Interviewer: The target is a polyketide cyclase/dehydrase from Actinomycetota.

Target sequence: MHTKLTLRCETRSISVQAPPAAVLDLVADPRNLPRWAPGLGDSVHADGDDHWLIRNGTSTTRMIVRVAREQGTVDMLSADDPRLGAFTRVLPNGDGSEYQFSMLFPDSVPEPAVQEQLTVVEAELEAVRTLCEAAGSPGDVE

Starting minibinder: MMSRKEELEEIARDFISWMRFFPDAMDGGELADKLKRLMEELKEEPDVDEELYEEVREFYEEYKRRYEEYRRRRRRRQ

A model of the two together, with the target as the first chain:
Amino acid sequence: MHTKLTLRCETRSISVQAPPAAVLDLVADPRNLPRWAPGLGDSVHADGDDHWLIRNGTSTTRMIVRVAREQGTVDMLSADDPRLGAFTRVLPNGDGSEYQFSMLFPDSVPEPAVQEQLTVVEAELEAVRTLCEAAGSPGDVE
Amino acid sequence: MMSRKEELEEIARDFISWMRFFPDAMDGGELADKLKRLMEELKEEPDVDEELYEEVREFYEEYKRRYEEYRRRRRRRQ
Repeated sequence: MHTKLTLRCETRSISVQAPPAAVLDLVADPRNLPRWAPGLGDSVHADGDDHWLIRNGTSTTRMIVRVAREQGTVDMLSADDPRLGAFTRVLPNGDGSEYQFSMLFPDSVPEPAVQEQLTVVEAELEAVRTLCEAAGSPGDVE
Repeated sequence: MMSRKEELEEIARDFISWMRFFPDAMDGGELADKLKRLMEELKEEPDVDEELYEEVREFYEEYKRRYEEYRRRRRRRQ
């Protein structure tokens, strides 16, 4: 197989019983990543402009986080190869939200690795829903 | 027109980029096997990008080590 124009794309989404602003408040701030995406990193450090350092044990990854709140988008991408990572969007869904996660995979990634990553993504989306819906519970009226 | 070397190098660069961003959640055996095959194919080509080859080799050695450690732990428990 020679070069093609596209990589494999996988999209997952979840409905969240919280307004788009609440979802964006959580996901647009990379410092929240350990709360919903702990497999990506356990600590997050700003590295100027839209660049962030994500530490996972002894590994450090440089990530670009680009936020366009008026469009509902939060891109969380590899600084080394911005094709990779997560292109995400928060849509209004009634009075709540739909949070969509799209990722691109090189064809060379083995199928079991793709499936494992998609399982992690589904857990991350569930964590976003849980955190945002808990924020709307009686404990948040304080 | 893209040569076999150029295609192999593109495949390797893409895979390394993906592995660098997602390093820790995966079964090392499948990844080590893929890296080994890429190393062997790249070595067959003249004028291979030496920095790329070395990066593939480093990832292979790391994932091979992880898999060997995993196998040792499994054998001790059995």

Designer: All structures and binding effects here are inferred by computation, not observed.

Interviewer: Take Phe15Leu, in the binder's first helix, where the phenylalanine lies against target Ser108, Val109 and Pro110.

Designer: It is a better predicted binder and becomes the incumbent. Leucine keeps Ser108 and Val109, while binder Glu30 reaches Pro110 and binder Asp27 meets target Pro112 and Ala113. A smaller hydrophobic side chain may let those neighbors settle closer.

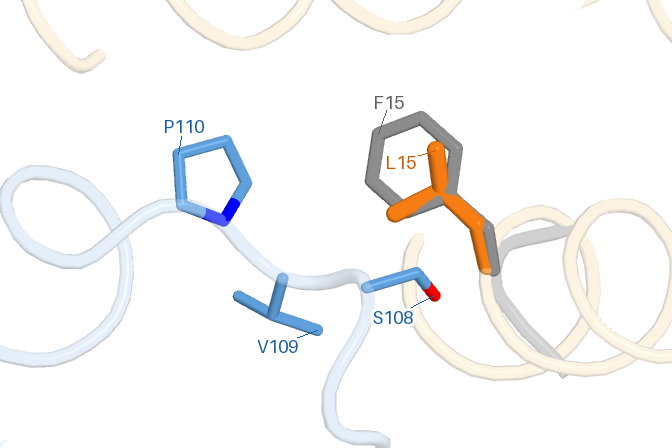
Phe15Leu beside target Ser108, Val109 and Pro110, with the old side chain gray, the new one orange and target residues blue. Here and below, any dashes link polar atoms that lie close in one sampled model; the text goes by what most predictions agree on, which may be fewer bonds.

Interviewer: What about Glu7Gln? That first-helix glutamate touches the target's Met1.

Designer: The ranking is essentially unchanged, so the incumbent stays. Glutamine finds no stable partner, suggesting that the Met1 contact contributes little.

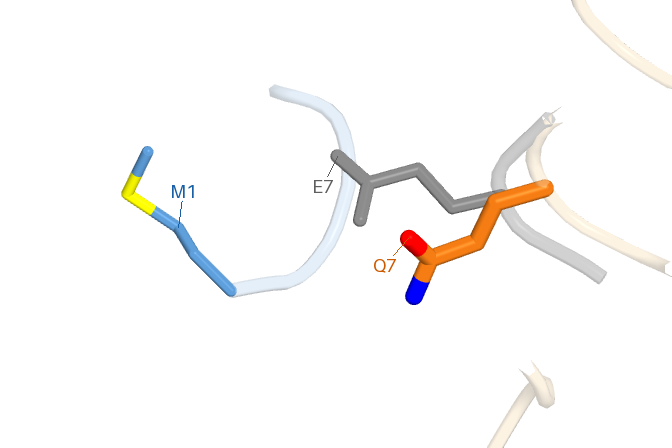
Glu7Gln with target Met1.

Interviewer: Further along the helix, Trp18 contacts target Phe105, Pro106, Val109, Ala113 and Gln117. How does Trp18Tyr fare?

Designer: The modelled interaction gets weaker. Tyrosine retains only Phe105 and Val109, and binder Leu15 loses Ser108, although binder Lys34 gains a hydrogen bond to that serine's backbone. Tryptophan's broader ring probably covers this largely nonpolar patch better.

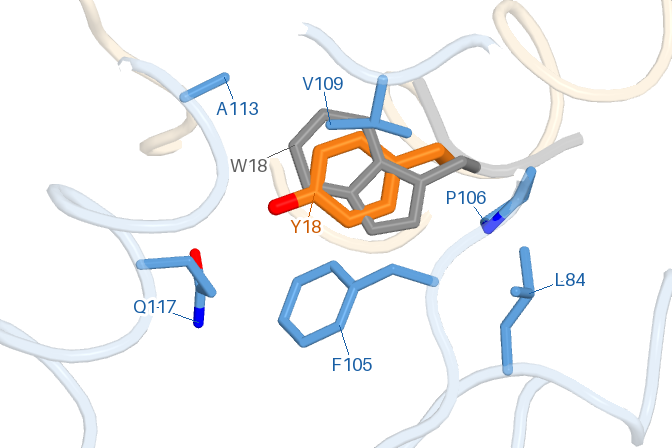
Trp18Tyr among target Phe105, Pro106, Val109, Ala113 and Gln117.

Interviewer: Asp27Met changes a binder loop residue resting on target Pro112 and Ala113.

Designer: That is a predicted loss. Methionine lies against target Glu116 instead, and binder Glu30 comes off Pro110. The short aspartate may fit better where the loop meets the target's helix.

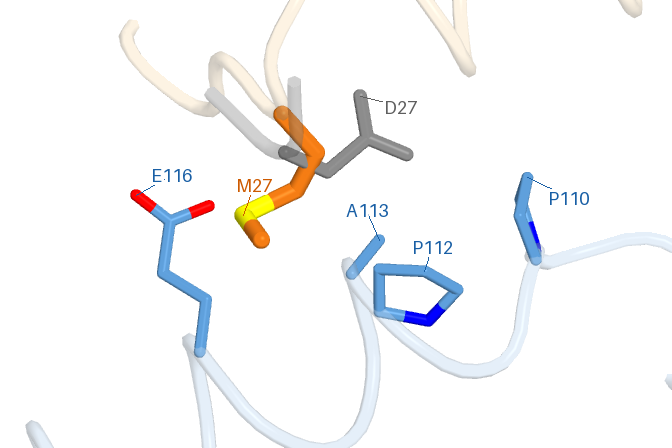
Asp27Met near target Pro110, Pro112, Ala113 and Glu116.

Interviewer: And Asp27Leu, replacing the same contacts with Pro112 and Ala113?

Designer: It also ranks lower, so aspartate stays. Leucine makes no lasting target contact, and binder Leu31 loses Ala113. Both results suggest that a bulkier, hydrophobic residue disturbs how this loop sits.

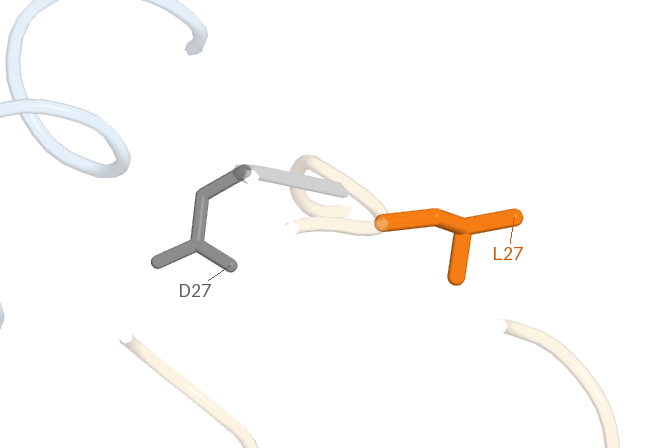
Asp27Leu, with the old binder overlaid on the new pose and no target residue near enough to draw.

Interviewer: Consider Asp14Gln/Leu15Gln. Binder Asp14 forms a salt bridge with target Arg83, touches Pro106 and sits near the like-charged Asp81. Leu15 covers Ser108 and Val109.

Designer: Predicted affinity is far lower. Gln14 keeps Pro106 but loses the salt bridge, though binder Glu10 picks up Arg83. Gln15 hydrogen-bonds to Ser108 but leaves Val109. Lost charge pairing and lost hydrophobic cover could both matter, and this variant cannot separate them.

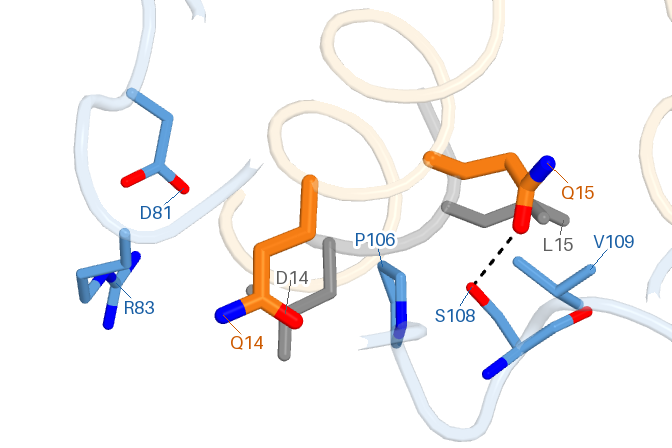
Asp14Gln/Leu15Gln with target Asp81, Arg83, Pro106, Ser108 and Val109.

Interviewer: Glu7Asp shortens the binder side chain that touches target Met1. What happens?

Designer: There is no clear predicted change, and glutamate remains. Aspartate, like glutamine, makes no consistent contact, so this position looks peripheral.

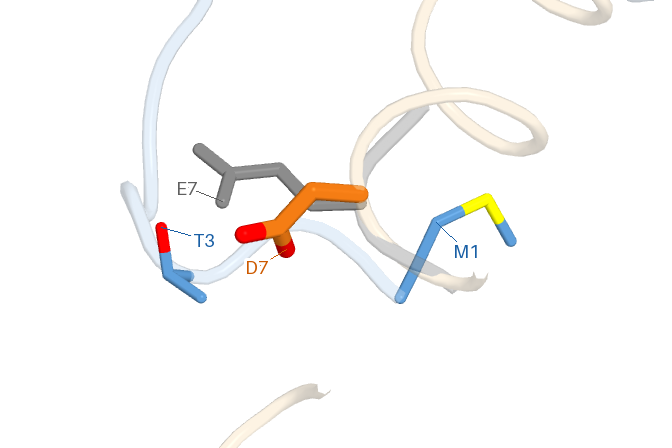
Glu7Asp near target Met1 and Thr3.

Interviewer: Met1Tyr alters the binder's own first residue, which has no stable contact with the target.

Designer: It ranks about level with the incumbent and is not kept. Tyrosine finds no firm partner either, so the aromatic ring apparently adds nothing here.

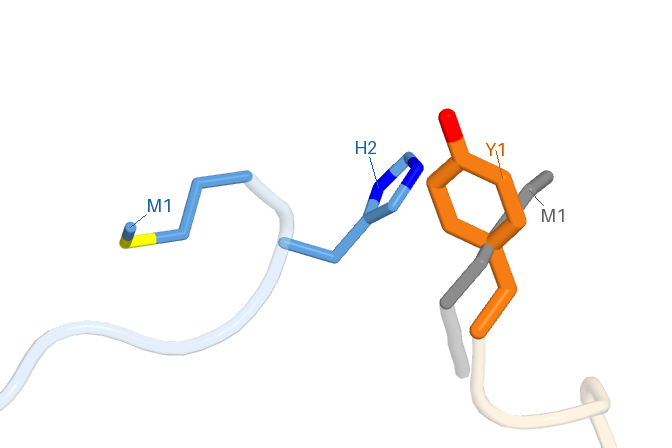
Binder Met1Tyr near target Met1 and His2.

Interviewer: In the binder's loop, Met26 only grazes target Glu116. What does Met26His do?

Designer: The modelled interaction stays much the same, and methionine is retained. Histidine brushes Ala113 and Glu116, probably too lightly to matter.

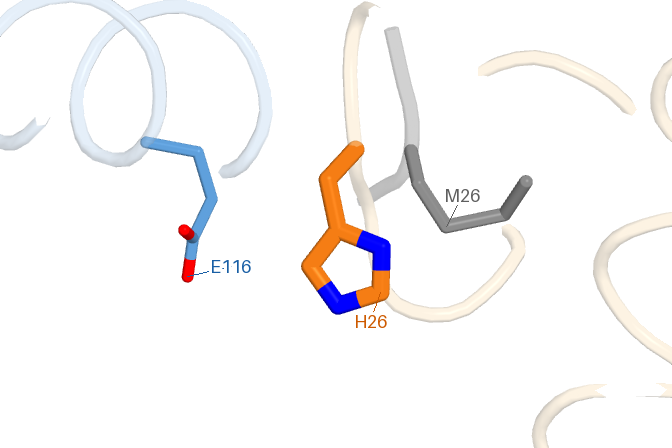
Met26His beside target Glu116.

Interviewer: What about Met2Phe/Phe22Leu? Binder Met2 skims target Met1 and Thr3, while Phe22, in the loop, rests on target Gln117.

Designer: This is a poorer predicted binder. Phe2 lies against target Met1 and His2, but Leu22 hardly reaches Gln117, and binder Asp27 loses Pro112 and Ala113. Removing the ring at 22 may shift the loop, though neither swap is isolated.

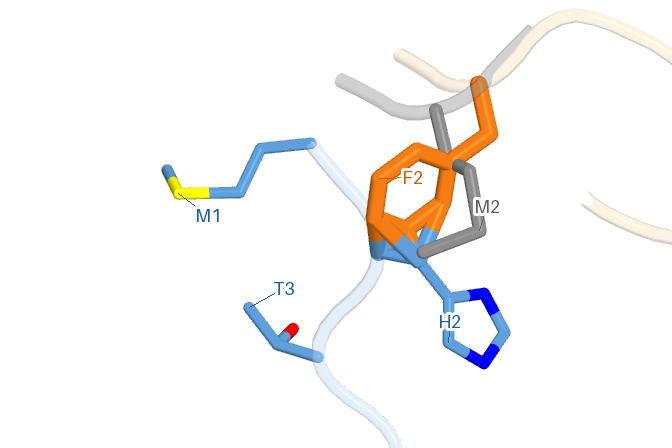
The Met2Phe swap with target Met1, His2 and Thr3.

Interviewer: Phe21, in the binder's first helix, spreads across target Thr61, Met63, Leu77, Ser78 and Gly85. How does Phe21Leu compare?

Designer: It ranks about the same, leaving the incumbent in place. Leucine touches just Ser78 and Leu84, so the ring's extensive contacts seem less necessary than they look.

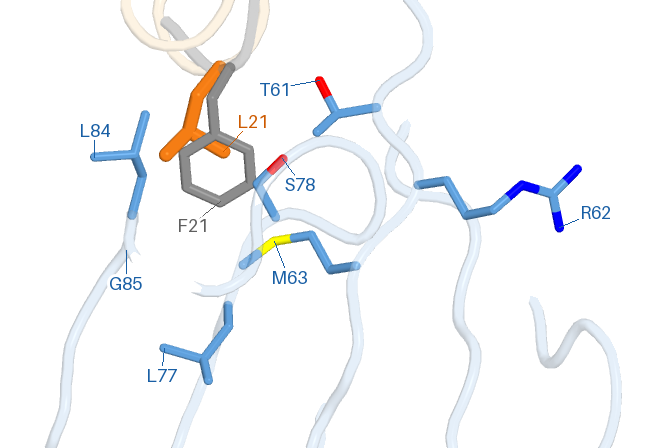
Phe21Leu among target Thr61, Met63, Leu77, Ser78, Leu84 and Gly85.

Interviewer: Leu15Val trims the binder residue covering target Ser108 and Val109.

Designer: Predicted affinity is lower. Valine keeps Ser108 but misses Val109, and binder Trp18 trades target Pro106 for Leu84. Leucine seems well sized, long enough to reach Val109 without phenylalanine's bulk.

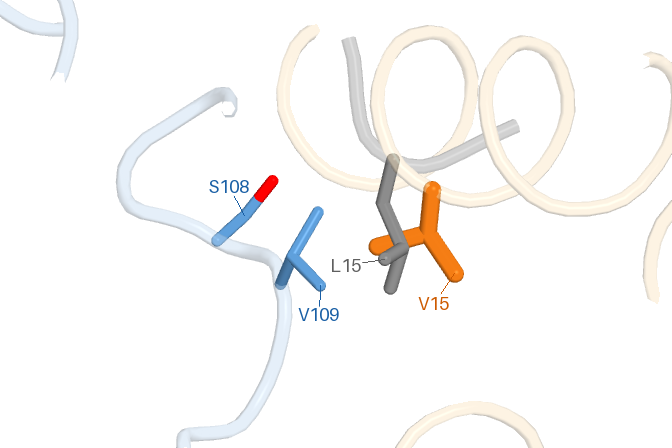
Leu15Val beside target Ser108 and Val109.

Interviewer: Phe21Gln puts an amide where the binder's ring meets target Thr61, Met63, Leu77, Ser78 and Gly85. What is the result?

Designer: A large predicted loss. Of those partners, glutamine holds only Ser78. Since leucine is tolerated with similarly sparse contacts, the likely cost is placing a polar group in partly hydrophobic surroundings without a hydrogen-bond partner.

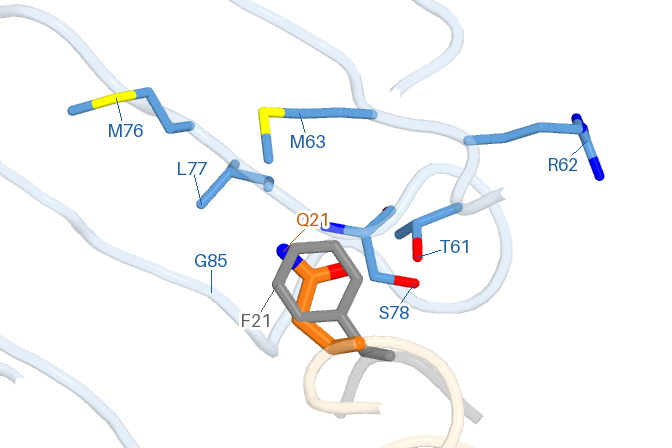
Phe21Gln among target Thr61, Met63, Leu77, Ser78 and Gly85.

Interviewer: And Phe21Val, replacing that same ring and its contacts?

Designer: It ranks lower than the incumbent. Valine only brushes target Leu40, Ser78, Leu84 and Gly85. Binder Arg20 loses its salt bridge to target Asp80, and binder Asp24 its hydrogen bond to Asn56. Valine branches close to the backbone, which may suit this helix position poorly.

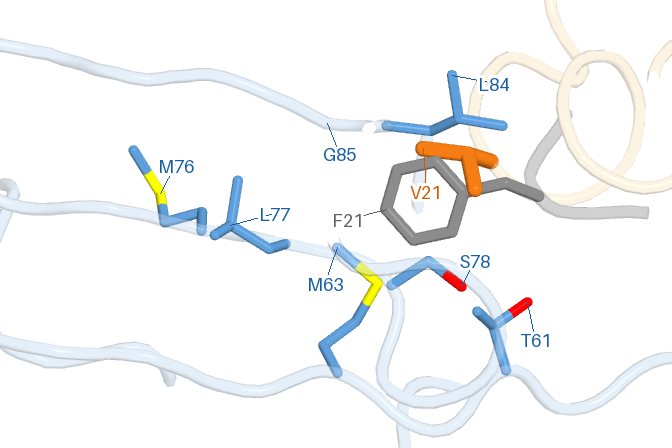
Phe21Val among target Thr61, Met63, Ser78, Leu84 and Gly85.

Interviewer: Glu30Arg/Lys34Met changes the binder's second helix. Glu30 lies on target Pro110 and Pro112, and Lys34 on Ser108.

Designer: The modelled interaction gets much weaker. Arg30 keeps only Pro112, and Met34 moves to Pro110. Binder Asp27 loses Pro112 and Ala113, and the Arg20 salt bridge to target Asp80 disappears. The changed charges may reposition the binder, but either swap could be responsible.

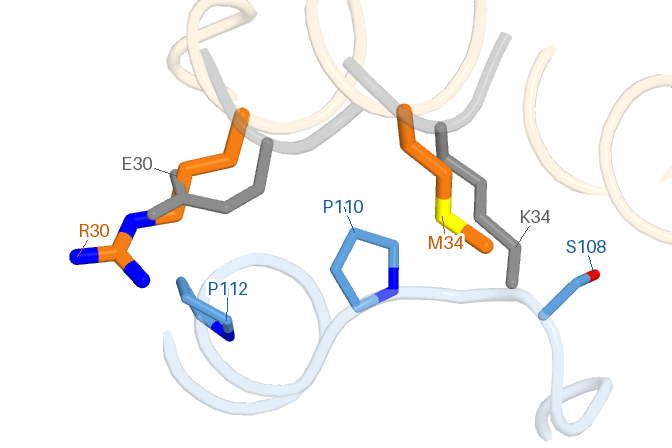
Glu30Arg/Lys34Met with target Ser108, Pro110 and Pro112.

Interviewer: How about Leu15Ala/Glu30Met? Binder Leu15 touches target Ser108 and Val109, and Glu30 touches Pro110 and Pro112.

Designer: It ranks far lower. No reliable bound arrangement emerges, so there are no new contacts to interpret. Both swaps alter residues holding the same target stretch, and together they may loosen that hold too much.

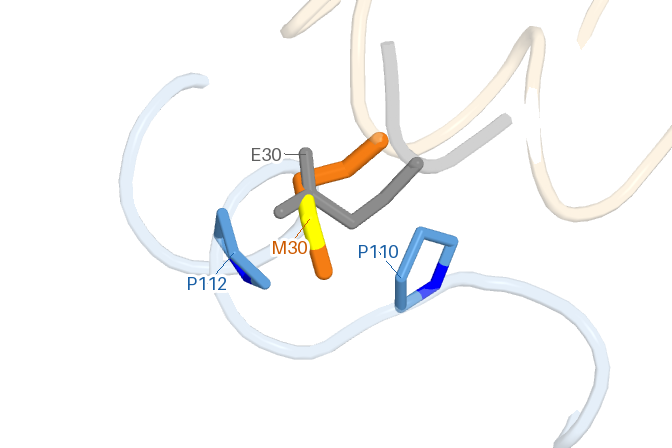
The Glu30Met swap with target Pro110 and Pro112.

Interviewer: Take Phe21Ala/Met26Lys. Binder Phe21 still covers target Thr61, Met63, Leu77, Ser78 and Gly85, while Met26 grazes Glu116.

Designer: It is a predicted gain, and both swaps enter the incumbent. Ala21 lightly touches target Leu40, Thr61, Ser78 and Leu84, and binder Phe22 gains Gly85. Lys26 skims Pro112, Ala113 and Glu116. Alanine favors helices and avoids both valine's branching and glutamine's polarity, while lysine may be attracted to Glu116, though no salt bridge appears. Neither swap can take the credit alone.

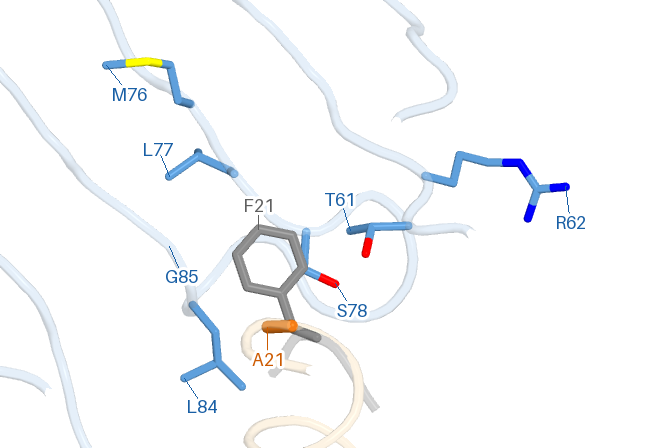
The Phe21Ala swap among target Thr61, Leu77, Ser78, Leu84 and Gly85.

Interviewer: Ile11Ala changes a residue in the binder's first helix that has a backbone hydrogen bond with target Ser108.

Designer: Predicted affinity is higher, so it is carried forward. The hydrogen bond persists, and binder Lys34 gains target Pro110. Alanine may steady the helix or relieve crowding, although the contacts explain little of the gain.

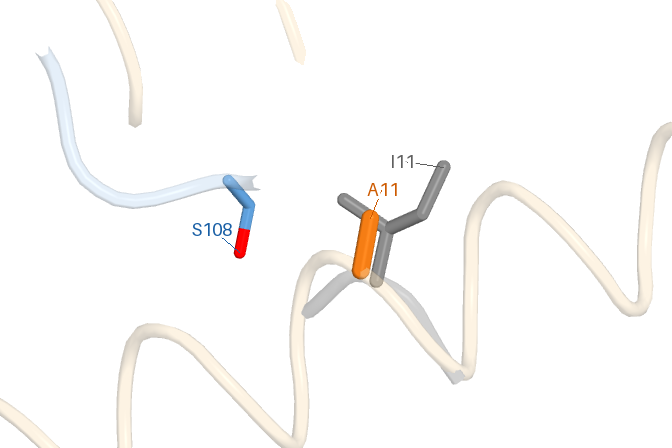
Ile11Ala beside target Ser108.

Interviewer: Which design is best overall?

Designer: The one carrying Ile11Ala/Phe15Leu/Phe21Ala/Met26Lys. It ranks far higher than the start, with a confidently predicted interface.

Final sequence: MMSRKEELEEAARDLISWMRAFPDAKDGGELADKLKRLMEELKEEPDVDEELYEEVREFYEEYKRRYEEYRRRRRRRQ

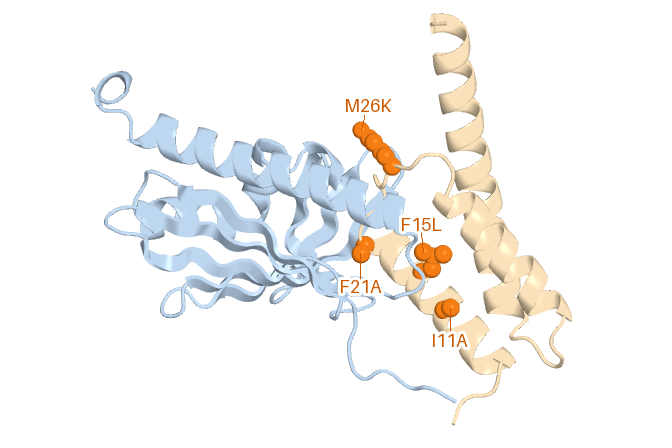
The final complex, with the target pale blue, the binder pale orange and side chains that differ from the start as orange spheres.

Interviewer: What does this target want from a binder?

Designer: The predictions favor a close fit along the target's stretch from Phe105 to Gln117. On the binder, that means a broad tryptophan at 18, a medium-sized hydrophobic leucine at 15, and a small alanine at 11 that preserves the backbone hydrogen bond to Ser108. They also favor aspartate at 27, and alanine at 21 together with lysine at 26, which lies against target Glu116.

On evidence from paired swaps only, they favor keeping binder Asp14 for its salt bridge to Arg83, Phe22 against Gln117, and Glu30 and Lys34 over Ser108, Pro110 and Pro112. Binder positions 1 and 7 seem to matter little.

The predictions disfavor tyrosine at 18, side chains shorter than leucine at 15, methionine or leucine at 27, and glutamine or valine at 21.